The target is the ribonuclease P protein component from a Pseudomonadota bacterium.

Target sequence: MGAADVAATLKAGKPVRTPAGLVLYRRPNEVGYARLGLIIPKRLVRTAVARNRIRRLAREAFRLEQLRLGGVDCVVRMTRPLGDGELRLADFQALMRRAADA

Starting binder sequence: HSEEEEREERQSERYKELERKVKKNKKPYYEFVREMLGLGESEQEKVEEIAEILIEIFLDEMVDEEEERGEEIELTEDELFEEFKKRVKKWLSQ

Here is the predicted structure of the unmutated complex.
Amino acid sequence: MGAADVAATLKAGKPVRTPAGLVLYRRPNEVGYARLGLIIPKRLVRTAVARNRIRRLAREAFRLEQLRLGGVDCVVRMTRPLGDGELRLADFQALMRRAADA
Amino acid sequence: HSEEEEREERQSERYKELERKVKKNKKPYYEFVREMLGLGESEQEKVEEIAEILIEIFLDEMVDEEEERGEEIELTEDELFEEFKKRVKKWLSQ
């Protein structure tokens, strides 16, 4: 997804939130299949290694849930620091499933 | 201790410096985002949420560009806001 698509998704989407501190914005698209954008702020995740791990988890969850999401652009955003914990694949899947059911 | 840790710390401090310049007067940022998105007064919370996200993306980009150039990009508060507007307009016009 390009920057214009991300901005449009933020404007149009009603956010879906989970306790894991993840937010998902959605916007119907014209391509007919789900697309993913990620906002993983440096302020919350300081190392490139950690950011790349989170991206891999988000992309894997997206691959698993893509058909359930349908023809939407999705932007997933972290909103809280990790603290002592780690984000897991299940955290992203839970977010995407909640968004698909909304 | 490591060069990677020092780089990350330097980038974090630089982000905070730029963020402080934005925080001194966020009102123009919110007003600009409201205008660009065509949102009304009843949608102020949405305007603020989106503006904060766009600011966050913008500051991350500025820090990345400074690291790539190997030097800080010196901007006044007004110039920083003008750069924000320029990038947001470009993003939304694509």

All complexes are computer models, and all binding outcomes are predictions rather than measurements.

## Step 1: E49Q and D60G

The binder is modified through E49Q and D60G, and its predicted affinity falls sharply. In the starting design, E49 on helix 3 forms a salt bridge with target R17 and hydrogen-bonds to target Y25, while D60 hydrogen-bonds to the backbone of target K42. Both carboxylates are removed and no reliable pose emerges, but the swaps' effects cannot be separated.

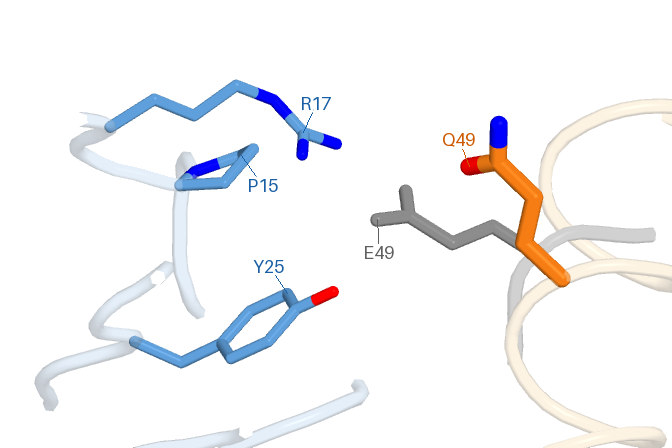
E49Q near target P15, R17 and Y25, with the old side chain gray, the new one orange and target residues blue. The close-ups each come from a single predicted structure, whose polar contacts are dashed; a bond that most other predictions lack is treated as absent in the text.

## Step 2: D60I

For D60I alone, the prediction is a large setback. Isoleucine cannot accept aspartate's hydrogen bond from the target K42 backbone, which may explain why the binder finds no convincing placement.

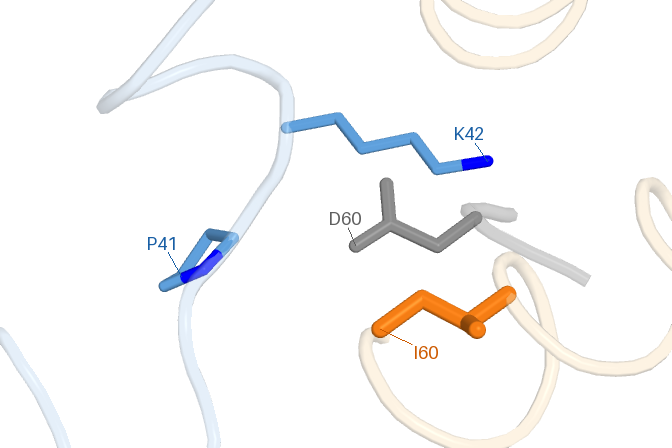
D60I beside target P41 and K42.

## Step 3: E56R

In the E56R variant, the modeled hold on the target is much weaker. Binder E56, on helix 3, rests against target P41 and forms salt bridges with R43 and R77. Arginine here probably turns attraction into repulsion, and the pose becomes uncertain.

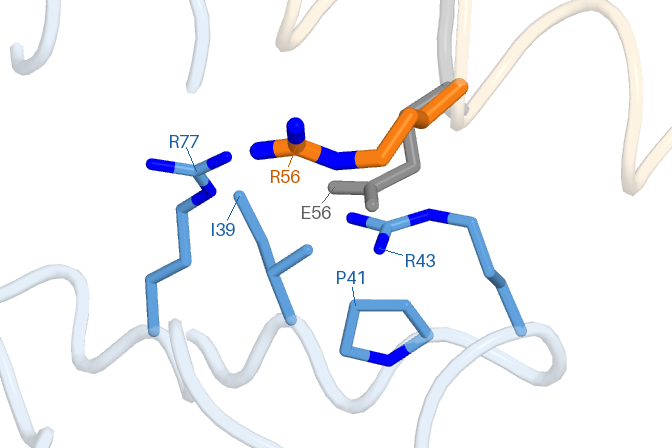
E56R, overlaid on the earlier pose, with target I39, P41, R43 and R77.

## Step 4: K46Y

K46Y probably brings a large loss in affinity, according to the model. Binder K46, on helix 3, lies along target K11 and hydrogen-bonds to its backbone. A rigid tyrosine ring is unlikely to reproduce the reach of lysine's flexible amine, and no dependable pose results.

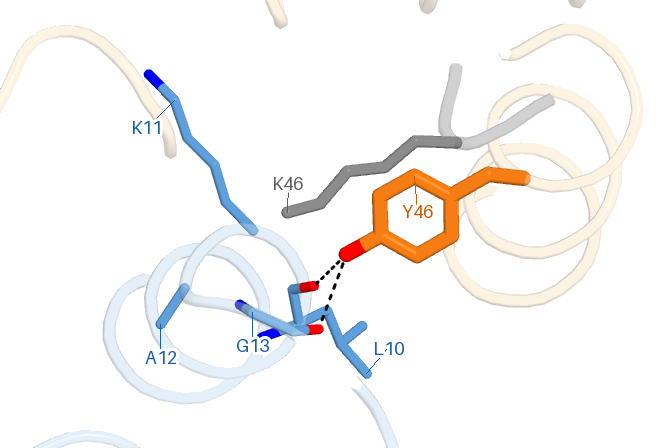
K46Y beside target L10, K11, A12 and G13.

## Step 5: E56D

Computationally, the binder carrying E56D compares very favorably with the starting design and becomes the best design so far. The shorter acid keeps target P41 and R43 but releases R77, which now pairs with binder E49. Binder K46 gains a hydrogen bond to the target L10 backbone, and binder I53 gains target I39 while leaving Y25. Binder L37 stops packing against target K11. Shortening the side chain while keeping its charge may let helix 3 seat better.

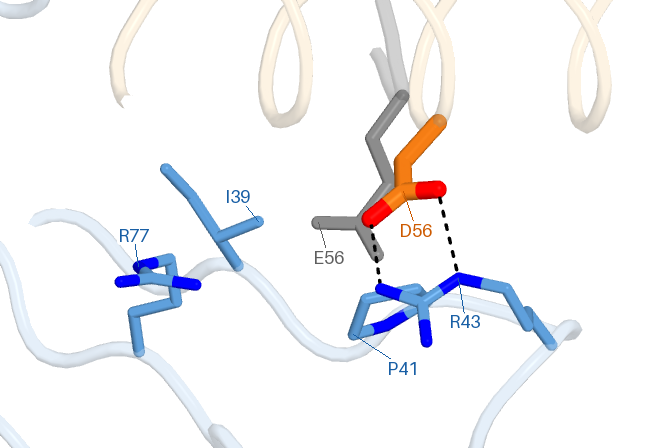
E56D among target I39, P41, R43 and R77.

## Step 6: E8L, Y15K and I53T

With E8L, Y15K and I53T in place, the binder is expected to bind far worse, and its pose shifts. On helix 1, L8 trades glutamate's contacts with target T47 and A48 for P81, and K15 puts a positive charge near target R43, where tyrosine had packed. T53 keeps target L10 but loses I39 and R77. Repulsion and poorer packing could both contribute.

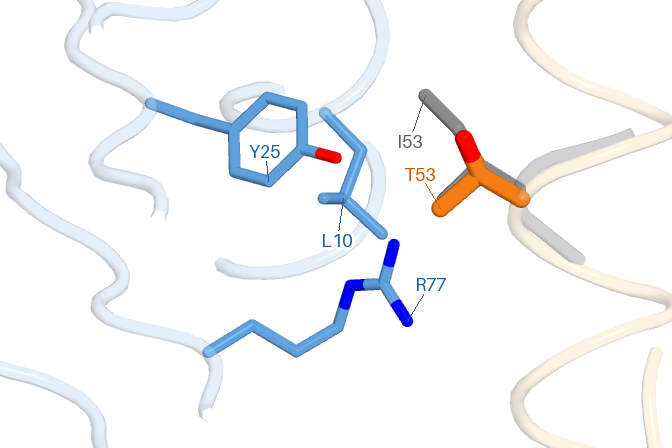
I53T with target L10, Y25 and R77, the old binder overlaid on the new pose.

## Step 7: I50V

The binder is modified through I50V, and its predicted affinity holds steady. The smaller side chain on helix 3 still meets target L10 but no longer reaches K11, suggesting that this K11 contact is dispensable. The best design so far retains I50.

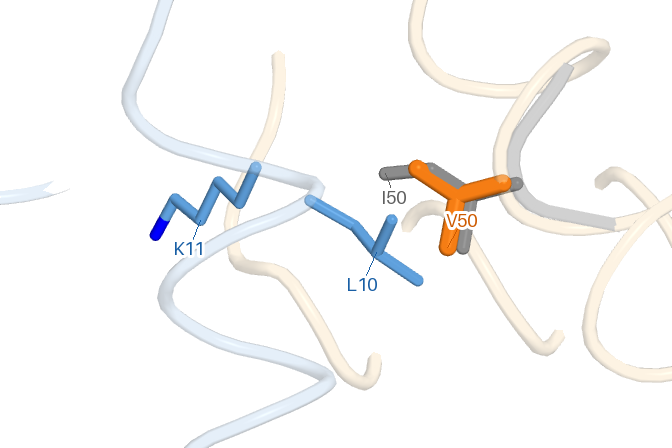
I50V beside target L10 and K11.

## Step 8: D60Q and W91V

The prediction for D60Q with W91V is a major setback, with no trustworthy pose. Glutamine is longer than aspartate and uncharged, a likely mismatch at target K42. Valine removes the large ring on helix 4 that covers target A3. Either change could be responsible.

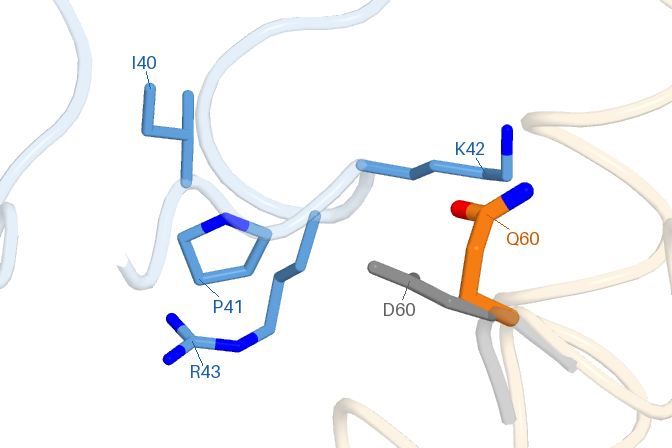
D60Q, overlaid on the earlier pose, with target I40, P41, K42 and R43.

## Step 9: S12A, D56E and T76S

In the S12A, D56E and T76S variant, the modeled hold is far weaker. Binder position 12 only grazes target R46 before and after, and loop position 76 makes no lasting contact. E56 reclaims target R77, while the contacts gained in step 5 disappear. This reversal points to D56E as the likely cause.

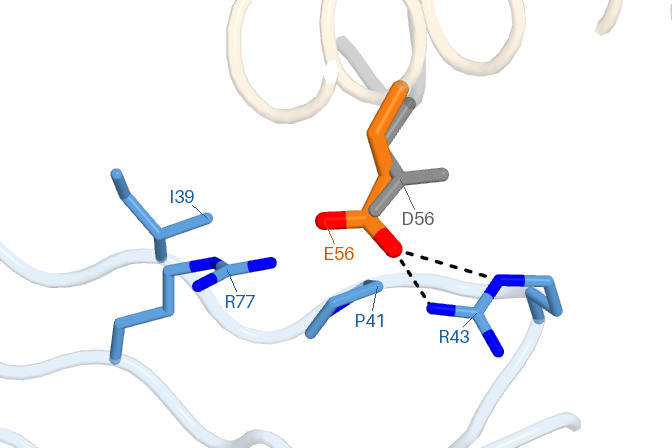
D56E among target I39, P41, R43 and R77.

## Step 10: D60E

D60E is predicted to cost a great deal of affinity, and the pose is unresolved. The charge is conserved, so the extra methylene presumably spoils the fit to the target K42 backbone. Charge alone appears insufficient here.

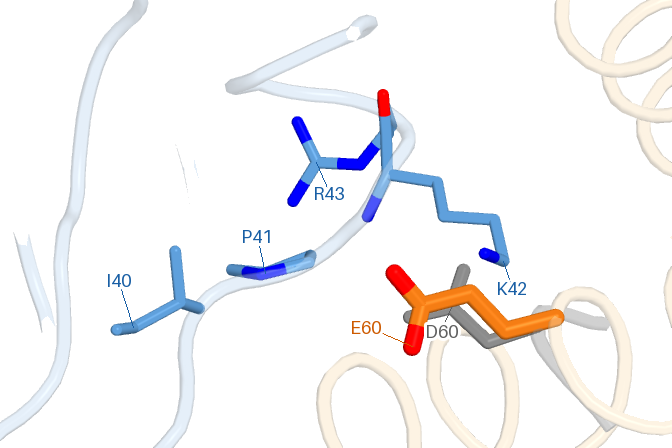
D60E, overlaid on the earlier pose, with target I40, P41, K42 and R43.

## Step 11: Y15Q, N25K and L39M

Computationally, the binder carrying Y15Q, N25K and L39M compares favorably with the best design so far and replaces it. Binder Q15 packs against target R43 as tyrosine did, and loop residue M39 meets target K11 as leucine did. Loop position 25 has no stable target contact. These unchanged partners do not explain the gain.

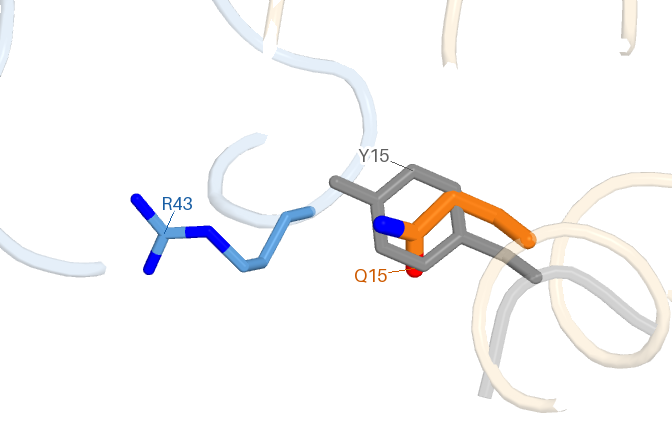
Y15Q beside target R43.

## Step 12: E8L and K46F

With E8L and K46F in place, the binder is expected to bind much worse, and its placement is unclear. Binder E8 had hydrogen-bonded to the backbone of target A48, and K46 to those of L10 and G13. Neither hydrophobic replacement can make such bonds, so both may contribute.

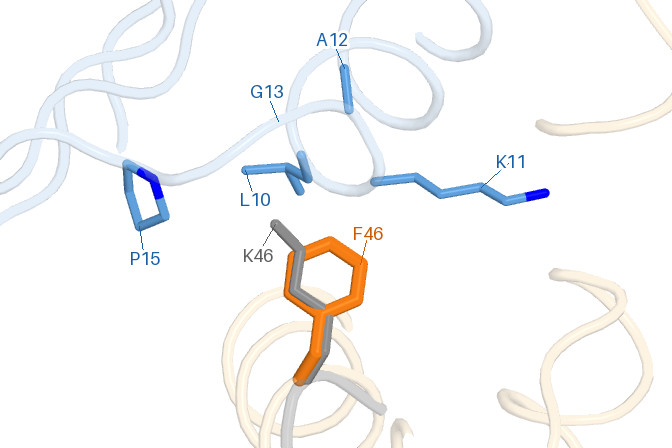
K46F, overlaid on the earlier pose, with target L10, K11, A12, G13 and P15.

## Step 13: E49Y

The binder is modified through E49Y, and its predicted affinity drops steeply. Tyrosine still packs against target Y25 but forfeits the hydrogen bond to it and the salt bridges with R17 and R77. Binder K46 also switches from the backbone of target L10 to that of K11. Aromatic packing seems a poor substitute for an acid between these arginines.

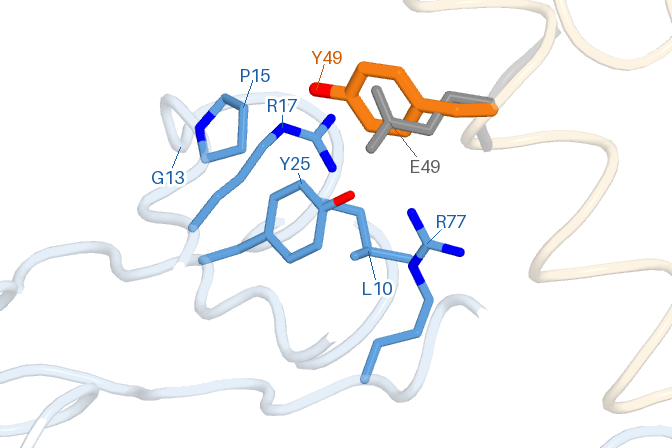
E49Y with target L10, G13, P15, R17, Y25 and R77.

## Step 14: E49F and D64S

For E49F with D64S, the prediction is a severe setback. Phenylalanine cannot pair with target R17 or R77, and serine removes the salt bridge from helix 3 to target K42. No credible pose remains. The result agrees with step 13 but does not isolate the value of D64.

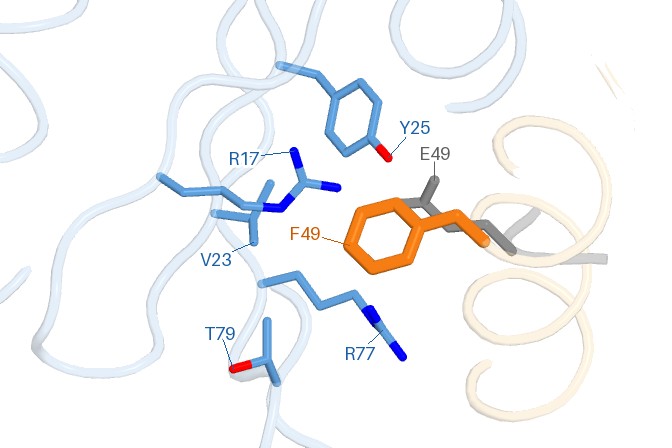
E49F with target R17, V23, Y25, R77 and T79.

## Step 15: E9Y and I50F

In the E9Y and I50F variant, the modeled hold is much weaker and the pose unreliable. Binder E9, on helix 1, only brushes target R46, whereas I50 sits against target L10 and K11. Since valine is tolerated there, phenylalanine may simply be too bulky, although E9Y could also matter.

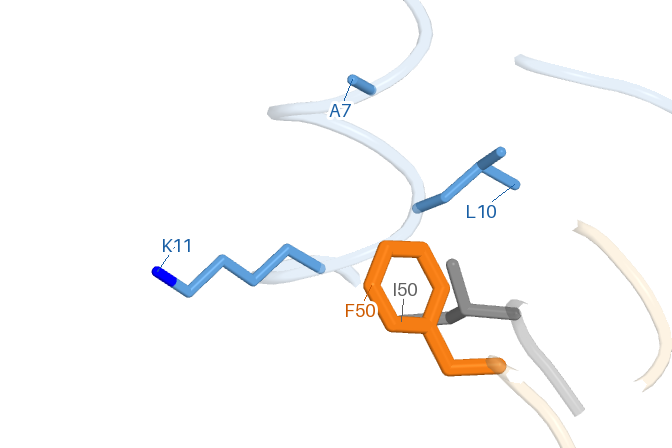
I50F beside target A7, L10 and K11.

## Step 16: E9Q, Q15K and L37Y

Together, E9Q, Q15K and L37Y probably cause a large loss in modeled affinity. On helix 2, Y37 exchanges a main-chain hydrogen bond to target K11 for a bond to the A7 backbone and packing against L10 and K11. The pose shifts: binder E8 leaves target T47 and A48, Q9 loses its slight contact, and K15 lies near the like-charged target K42. The new contacts apparently do not compensate.

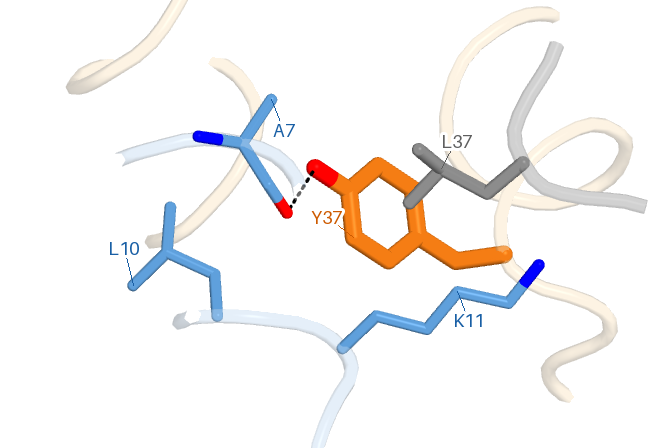
L37Y beside target A7, L10 and K11.

## Step 17: E13R and I73K

Computationally, the binder carrying E13R and I73K improves on the best design so far, and both swaps are kept. Neither position 13, on helix 1, nor loop position 73 touches the target consistently before or after, so the contacts offer no explanation.

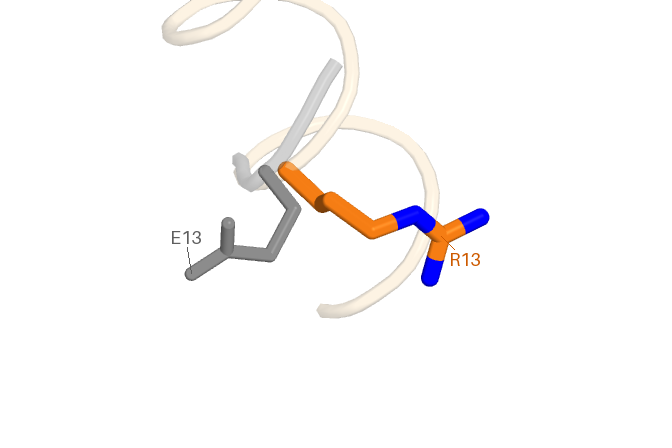
E13R, with no target residue close enough to be drawn.

## Step 18: D60S and D64N

With D60S and D64N in place, the binder is expected to bind far worse, and no well-defined pose is found. Binder D60 had packed against target P41 and K42 and bonded to the K42 backbone, while D64 paired with that lysine's charge. Neutral polar replacements seem unable to sustain this arrangement.

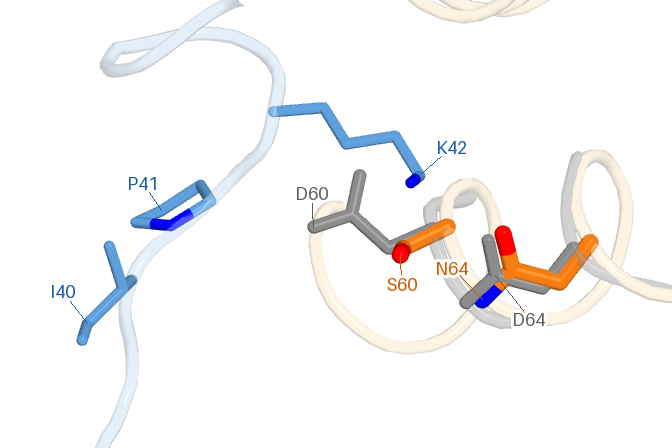
D60S and D64N, overlaid on the earlier pose, with target I40, P41 and K42.

## Final design and target preferences

The best design overall comes from step 17 and carries E13R, Y15Q, N25K, L39M, E56D and I73K. It is predicted to bind far better than the start, with a confidently modeled interface.

Final binder sequence: HSEEEEREERQSRRQKELERKVKKKKKPYYEFVREMLGMGESEQEKVEEIAEILIDIFLDEMVDEEEERGEEKELTEDELFEEFKKRVKKWLSQ

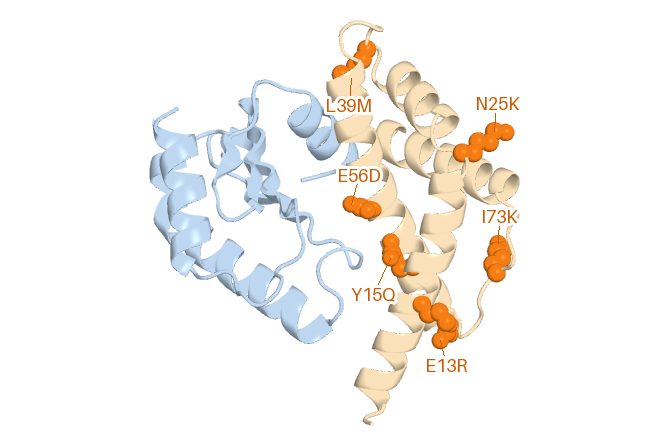
The final complex, with the target pale blue, the binder pale orange and side chains that differ from the start as orange spheres.

The predictions favor a helix 3 that presents precisely sized acids to the target's basic residues. Binder position 49 suits glutamate, which engages target R17, R77 and Y25. Position 56 prefers aspartate to glutamate beside target R43, and position 60 prefers aspartate at the target K42 backbone. Binder D64 also pairs with K42, though it is never changed alone.

On the same helix, the models favor lysine at position 46 for the target backbone at L10 and G13, and compact aliphatic residues against target L10: isoleucine or valine at 50 and, less certainly, isoleucine at 53. Binder E8, Q15, L37, M39 and W91 supply flanking contacts whose individual value is unresolved.

The predictions disfavor aromatic rings at binder positions 46 and 49, positive charge at 56, and longer or hydrophobic residues at 60. Combined swaps also suggest avoiding bulky rings at 37 and 50, and lysine at 15, where it faces the target's own positive charges.